Engineer: How does an antibody grip helices that mix acidic side chains, which are costly to strip of water, with small nonpolar patches? The target is a Nocardia protein with a protein-tyrosine-phosphatase-like N-terminal domain.

Target: MTQSPVDHAAHPRGDLPLDQKLALEAAAARLLREFGDHTDEHTIDHLLYSTYNRVARQAKVETFLPLLAERFTRERLQAMTAPG

Starting Fv: VH: QVQLVQSGAEVKKPGASVKVSCKAFGYISDDHSTHWVRQAPGQGLEWVGWIRPANGRTNYAQKFQGRVTMTRDTSISTAYMELSRLRSDDTAVYYCARRPPNSLLFISFAYWGQGTMVTVSS VL: DIQMTQSPSSVSASVGDRVTIACRASQSIDGFLNWYQQRPGKAPQLLIYAASSLESGVPSRFSGSGSGTDFTLTINSLQPEDFATYYCQQSGSSPLTFGGGTKLEIK

Predicted starting complex, target first:
Amino acid sequence: MTQSPVDHAAHPRGDLPLDQKLALEAAAARLLREFGDHTDEHTIDHLLYSTYNRVARQAKVETFLPLLAERFTRERLQAMTAPG
Amino acid sequence: QVQLVQSGAEVKKPGASVKVSCKAFGYISDDHSTHWVRQAPGQGLEWVGWIRPANGRTNYAQKFQGRVTMTRDTSISTAYMELSRLRSDDTAVYYCARRPPNSLLFISFAYWGQGTMVTVSS
Amino acid sequence: DIQMTQSPSSVSASVGDRVTIACRASQSIDGFLNWYQQRPGKAPQLLIYAASSLESGVPSRFSGSGSGTDFTLTINSLQPEDFATYYCQQSGSSPLTFGGGTKLEIK
Repeated sequence: MTQSPVDHAAHPRGDLPLDQKLALEAAAARLLREFGDHTDEHTIDHLLYSTYNRVARQAKVETFLPLLAERFTRERLQAMTAPG
Repeated sequence: QVQLVQSGAEVKKPGASVKVSCKAFGYISDDHSTHWVRQAPGQGLEWVGWIRPANGRTNYAQKFQGRVTMTRDTSISTAYMELSRLRSDDTAVYYCARRPPNSLLFISFAYWGQGTMVTVSS
Repeated sequence: DIQMTQSPSSVSASVGDRVTIACRASQSIDGFLNWYQQRPGKAPQLLIYAASSLESGVPSRFSGSGSGTDFTLTINSLQPEDFATYYCQQSGSSPLTFGGGTKLEIK
């Protein structure tokens, strides 16, 4: 039973390092341009942040978390906008 | 640097409609929504809805569903809010608001119009 | 709909005081919370976004904290221009909703 090197609590929303915040903002912009005809801004923001927080709980380093969160969010948005 | 300029004050009778405009000066992103927020005299802020200029999609607070129509004209960077079947309790200042063009993560209203007073009286 | 409850509804304070305003969401909004200042007869002005990020040009005596359901705006060393009404607002779910406001009065 070993604690992760990353804190048990993912970084609180208000305490995100500047580089993570900027990367998430860029990710949100890309997703909004891709999916904005089929979903809305706050849906994208919510999904991206909830995905980021989920993956951050398991991560040892933060550098790639925004890209990973974007990838999973894109996959979810693609599934939500697929036929049927 | 963005400035939102709204149309002038309106006095209406109950049952009428009002259409308020919000023209943006400076750089805006059509991908970001223009929001409408109202404030009755002496009261708090109440969100009415948004319109996304790029595609015309709208989302209205349920209280206004069926009475509000939001439109836009991207060629003149202008959003519109029309409220129909006016009642005295629709008397309020109506604001348009937008997020910064370079901040895409959170809906935060860094830019507000000056407000349009709509007075509904018999 | 997510209800936002602000407390107190009003507070009297003196220049130089430290003031804390609370905002509670009826369900989790993660960090999707904004704070606005509104002076009489003026449009609201953004102070804090994303719970704790200070908007450009806002004095550092303002700070925000919290996540989930419980949020706080703190004003350190209150200045004469800080006497206004303050609103929290959630942007995590449609419809976007505001707190009822906190009027900060000089005493």

Analyst: All structures and outcomes here come from computational predictions, not measurements. Numbering is sequential along each chain; H: and L: mark the heavy and light chains, and target residues have no prefix. Each variant is built on and compared with the template, the best design so far.

Engineer: How does predicted affinity change with H:H32K + H:F106Y?

Analyst: It falls. H:H32 originally rests against E41 and H:F106 against Y49. The variant has no reliable placement, so contacts cannot explain the loss.

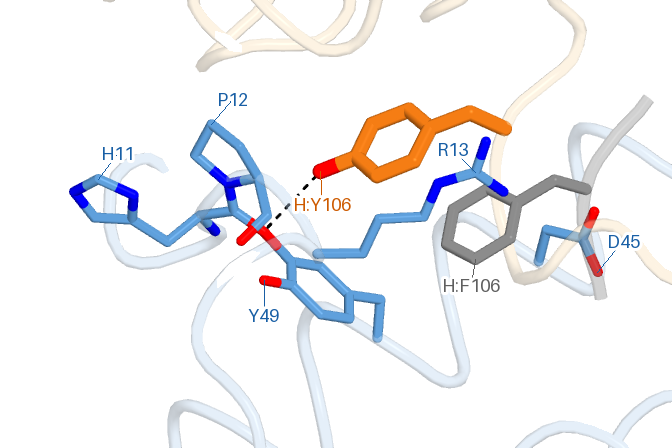
H:F106Y near R13, D45 and Y49, with the old side chain gray, the new orange and target residues blue. Dashes in these pictures mark polar contacts in a single prediction; only those that persist from model to model count as bonds in the text.

Engineer: Does H:L104F favour or disfavour binding?

Analyst: It favours predicted binding and becomes the template. In CDR-H3, leucine touches only A29; phenylalanine covers A28, A29 and L32 and adds a backbone hydrogen bond with E25. The small alanines probably leave room for a broad ring. Elsewhere, H:D31 gains a salt bridge with R33 and H:I107 a backbone bond with D45, while H:R52 leaves L32.

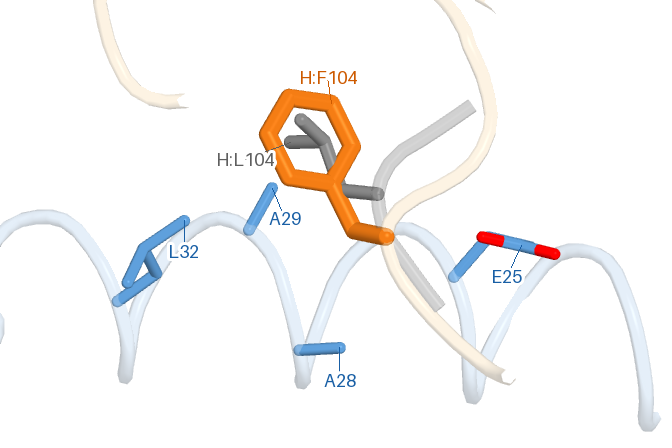
H:L104F beside E25, A28, A29 and L32.

Engineer: Does L:I29V tend to improve or spoil binding?

Analyst: Neither, in the prediction, so the template stays. Neither side chain at this CDR-L1 position makes lasting contact with the target.

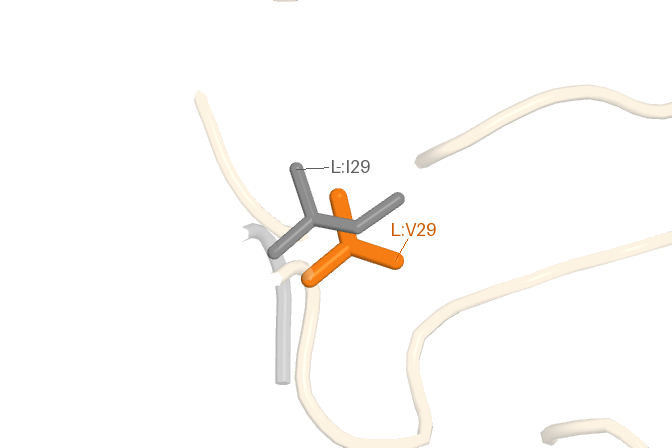
L:I29V, with no target residue close enough to draw.

Engineer: Is binding better or worse with H:F104I?

Analyst: Predicted to be worse. Isoleucine meets K21 and E25 instead of the A28, A29 and L32 patch, and H:I107 loses its bond with D45. Being nonpolar is apparently not enough.

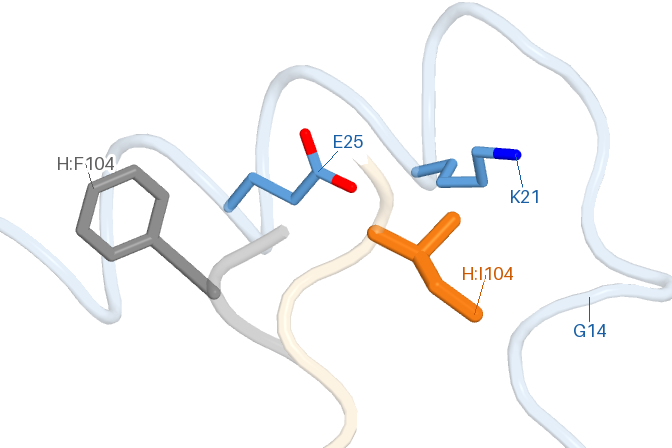
H:F104I near G14, K21 and E25, with the old binder laid onto the new pose.

Engineer: What happens to affinity with H:L105F + H:I107P + L:D30N?

Analyst: Predicted affinity falls. H:F105 reaches L48, H:P107 lies against H42 and D45, and L:N30 preserves a hydrogen bond to H46. However, CDR-H3 loses its backbone bonds with E25 and D45, which may outweigh the new contacts. No single replacement can be blamed.

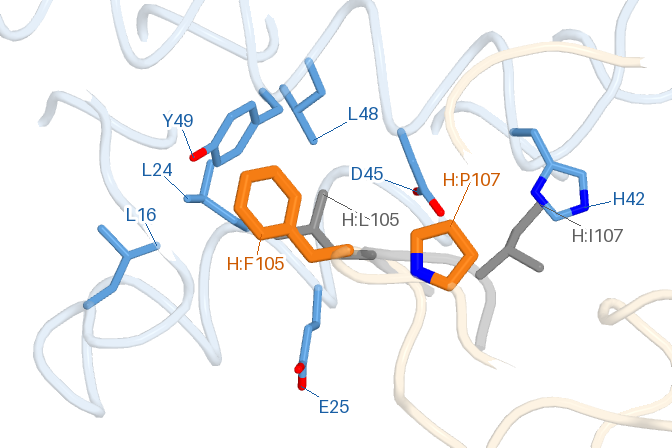
H:L105F + H:I107P among L24, E25, H42, D45, L48 and Y49.

Engineer: Is H:F104R favourable or unfavourable?

Analyst: It disfavours predicted binding. Arginine might seem suited to an acidic surface, but it only grazes E25 and D45, giving up the ring's packing without gaining a salt bridge.

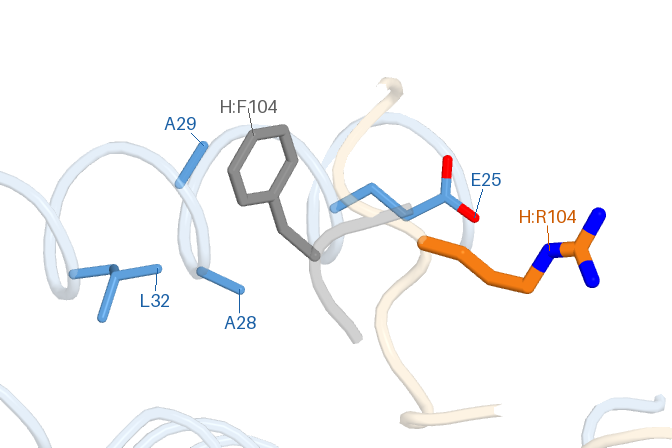
H:F104R beside E25, A28, A29 and L32.

Engineer: Would H:F104I + L:F32L improve or spoil binding?

Analyst: It is expected to spoil it badly. Isoleucine again misses the nonpolar patch, while leucine in CDR-L1 keeps H46 and Y49 but loses D45. Removing both rings plausibly loosens the fit on both helices.

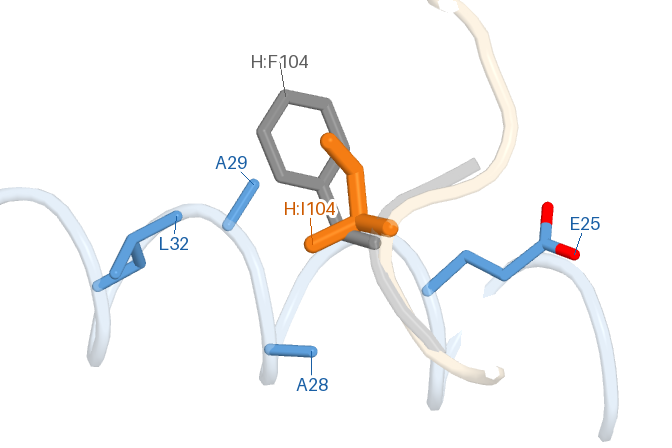
H:F104I beside E25, A28, A29 and L32.

Engineer: Does H:I107P + L:G92Y bind better or worse than the template?

Analyst: Better, as modelled, and both replacements carry forward. In CDR-L3, glycine scarcely reaches H46, whereas tyrosine lies against it and makes a backbone hydrogen bond. Proline trades E41 contact and the D45 bond for packing against D45, and may stiffen its loop. The added packing seemingly offsets lost bonds from H:F104 to E25 and L:D30 to H46, but neither replacement is isolated.

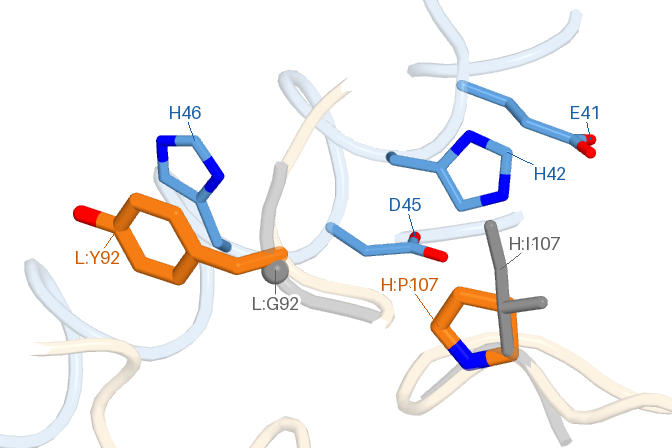
H:I107P + L:G92Y near E41, H42, D45 and H46.

Engineer: How does affinity respond to H:F104L + L:A51F + L:S93L?

Analyst: Predicted affinity falls sharply, and the antibody sits differently. H:L104 leaves the nonpolar patch for H46 and Y49, L:F51 loses a faint R13 contact, and L:L93 moves from near H42 and H46 to M80. The rearrangement obscures individual effects.

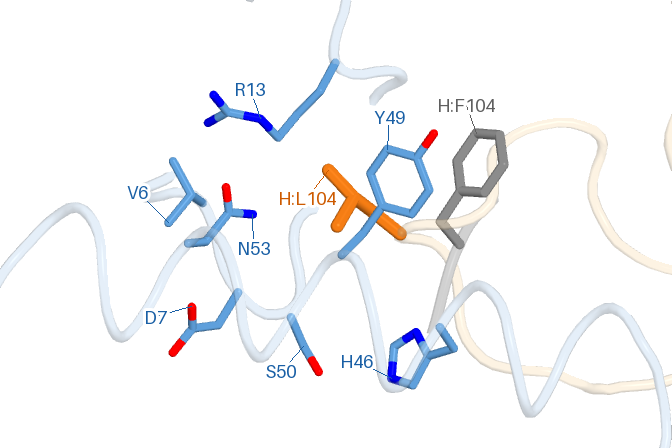
H:F104L near H46, Y49 and S50, with the old binder laid onto the new pose.

Engineer: Does H:L105Y + L:S91T favour or disfavour binding?

Analyst: It strongly disfavours predicted binding. Tyrosine abandons leucine's contacts with L24 and D45 for Y49 and the G14 backbone. The pose shifts, taking H:F104 off both alanines and breaking the salt bridge from H:R52 to D37. L:T91, like serine, only brushes H42, so the bulkier tyrosine is the likelier cause, though unproven.

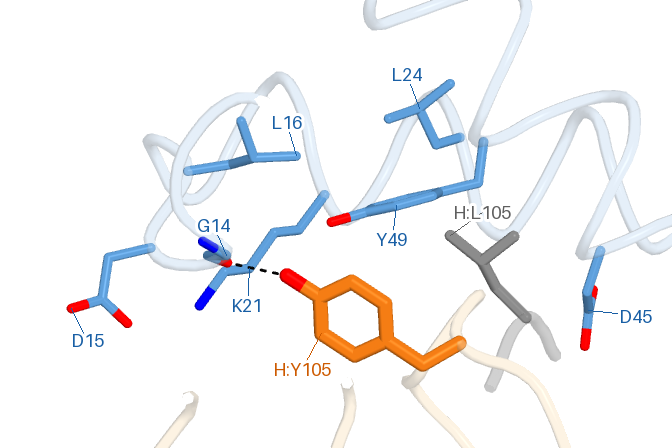
H:L105Y among G14, L24, D45 and Y49.

Engineer: Does H:R52H + L:S52E tend to improve or spoil binding?

Analyst: It spoils predicted binding severely, leaving no dependable pose. In CDR-H2, H:R52 lies against G36 and pairs with D37; histidine is shorter and mostly neutral, so probably cannot substitute. L:S52 only skims R13, and its share is unknown.

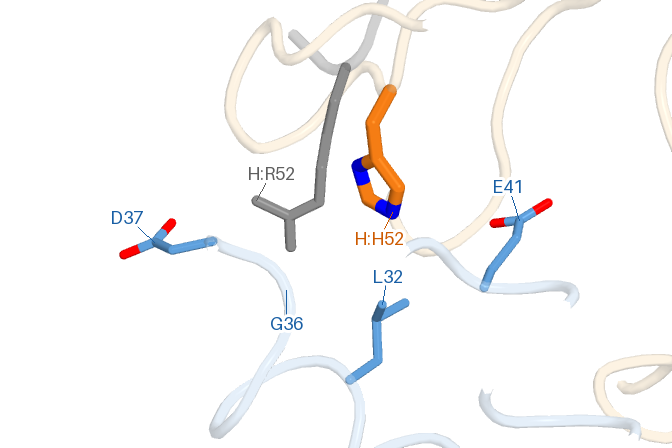
H:R52H near L32, G36, D37 and E41.

Engineer: Better or worse with H:R52F + H:L105H + L:A50Q?

Analyst: Far worse, by prediction. This removes the charge facing D37, puts a polar ring where leucine meets L24, and enlarges a side chain near R13. Any of these might matter, but the variant cannot be placed with confidence.

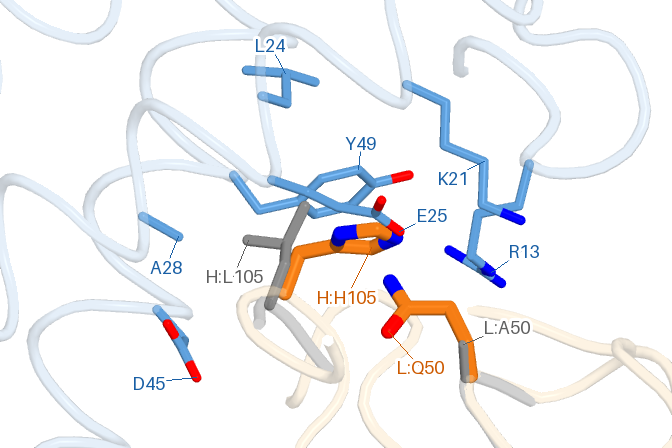
H:L105H + L:A50Q near R13, L24, D45 and Y49, with the variant laid onto the earlier design's pose.

Engineer: Describe the change in affinity from H:F104V + L:S52E.

Analyst: Predicted affinity falls. Valine keeps E25 but loses A28, A29 and L32, probably for lack of reach. The glutamate in CDR-L2 finds no stable partner, although the serine it replaces lies near R13.

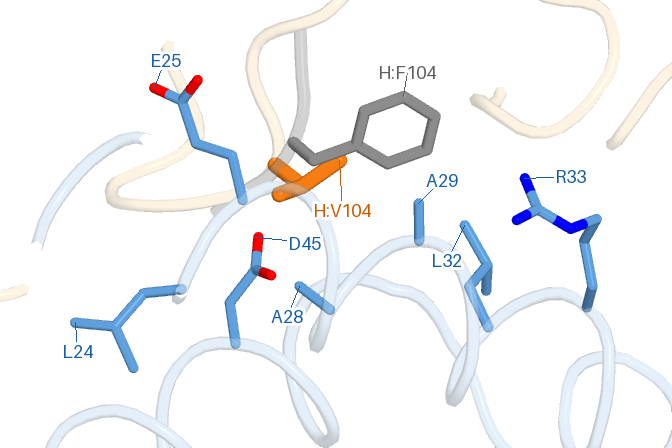
H:F104V beside E25, A28, A29 and L32.

Engineer: Is H:F104L + H:S108G + L:Y92G favourable or unfavourable?

Analyst: It greatly disfavours modelled binding. Leucine misses the nonpolar patch, and L:G92 keeps the backbone bond with H46 but loses the packing. Neither H:S108 nor its replacement steadily touches the target. Salt bridges from H:R52 and H:R99 also vanish, suggesting that the disruption spreads.

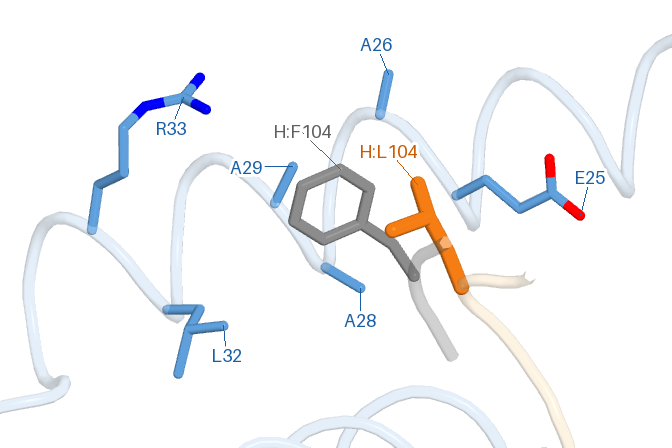
H:F104L beside E25, A28, A29 and L32.

Engineer: Would L:F32Y improve or spoil binding?

Analyst: It is predicted to spoil it badly. Phenylalanine nestles against D45, H46 and Y49, where an added hydroxyl may lack room or a bonding partner. That remains a guess, as no trustworthy pose emerges.

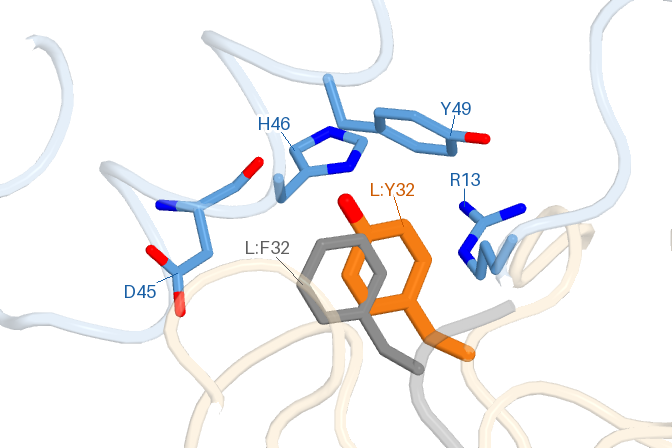
L:F32Y near R13, D45, H46 and Y49.

Engineer: Does H:N102T + H:S103R + L:G31K leave binding better or worse?

Analyst: Better, as computed, and this becomes the template. Where glycine only brushes R13, L:K31 forms a salt bridge with D15. The heavy-chain positions, previously without steady contacts, now graze E25, while H:F104 and H:L105 gain backbone bonds with it and H:S33 bonds to E41. Positive charge plausibly suits this acidic surface, but the credit belongs to the group.

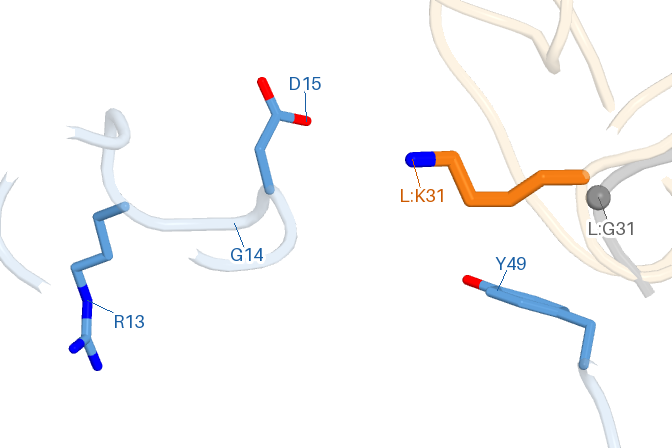
L:G31K near R13, G14, D15 and Y49.

Engineer: What does H:H32Q do to affinity?

Analyst: Predicted affinity holds about steady, so the template keeps histidine. Both side chains at this CDR-H1 position make only glancing contact with L32 and E41.

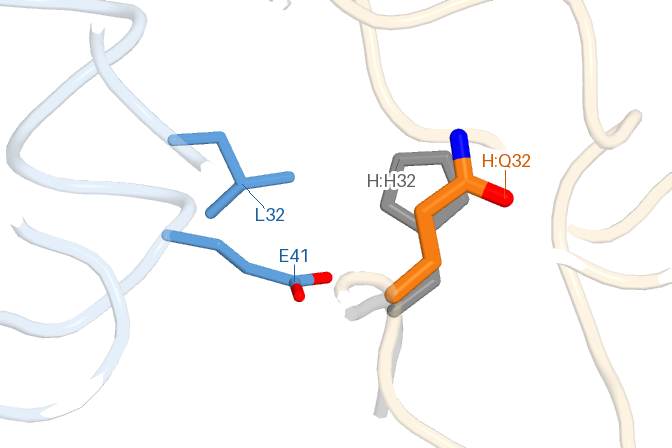
H:H32Q near L32 and E41.

Engineer: Which design is best overall?

Analyst: The one carrying H:N102T + H:S103R + H:L104F + H:I107P + L:G31K + L:G92Y. Its predicted binding is far better than the starting design's, with moderate confidence in the interface.

Final Fv: VH: QVQLVQSGAEVKKPGASVKVSCKAFGYISDDHSTHWVRQAPGQGLEWVGWIRPANGRTNYAQKFQGRVTMTRDTSISTAYMELSRLRSDDTAVYYCARRPPTRFLFPSFAYWGQGTMVTVSS VL: DIQMTQSPSSVSASVGDRVTIACRASQSIDKFLNWYQQRPGKAPQLLIYAASSLESGVPSRFSGSGSGTDFTLTINSLQPEDFATYYCQQSYSSPLTFGGGTKLEIK

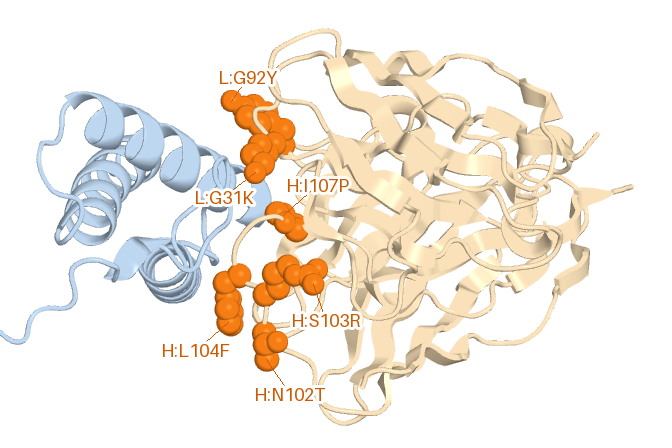
The final complex, with the target pale blue, the binder pale orange and side chains that differ from the start as orange spheres.

Engineer: What does this target want from a binder?

Analyst: The predictions favour a nonpolar centre bordered by partners for the target's acids. The clearest preferences are phenylalanines: H:F104 over A28 and A29, and L:F32 against D45, H46 and Y49. Evidence from combined replacements also supports leucine at H:105 beside L24, and H:P107 together with L:Y92 along H42, D45 and H46.

Around that centre, the favoured design pairs long, positive side chains with acids: H:R52 with D37, H:R99 with E41 and D45, and L:K31 with D15. H:S33 and H:N55 supply hydrogen bonds and H:W50 covers D40, though none of these border positions is varied alone.

The predictions argue against aliphatic residues or arginine at H:104 and a hydroxyl on L:F32. More tentatively, they favour keeping rings out of H:105 and retaining the arginine at H:52.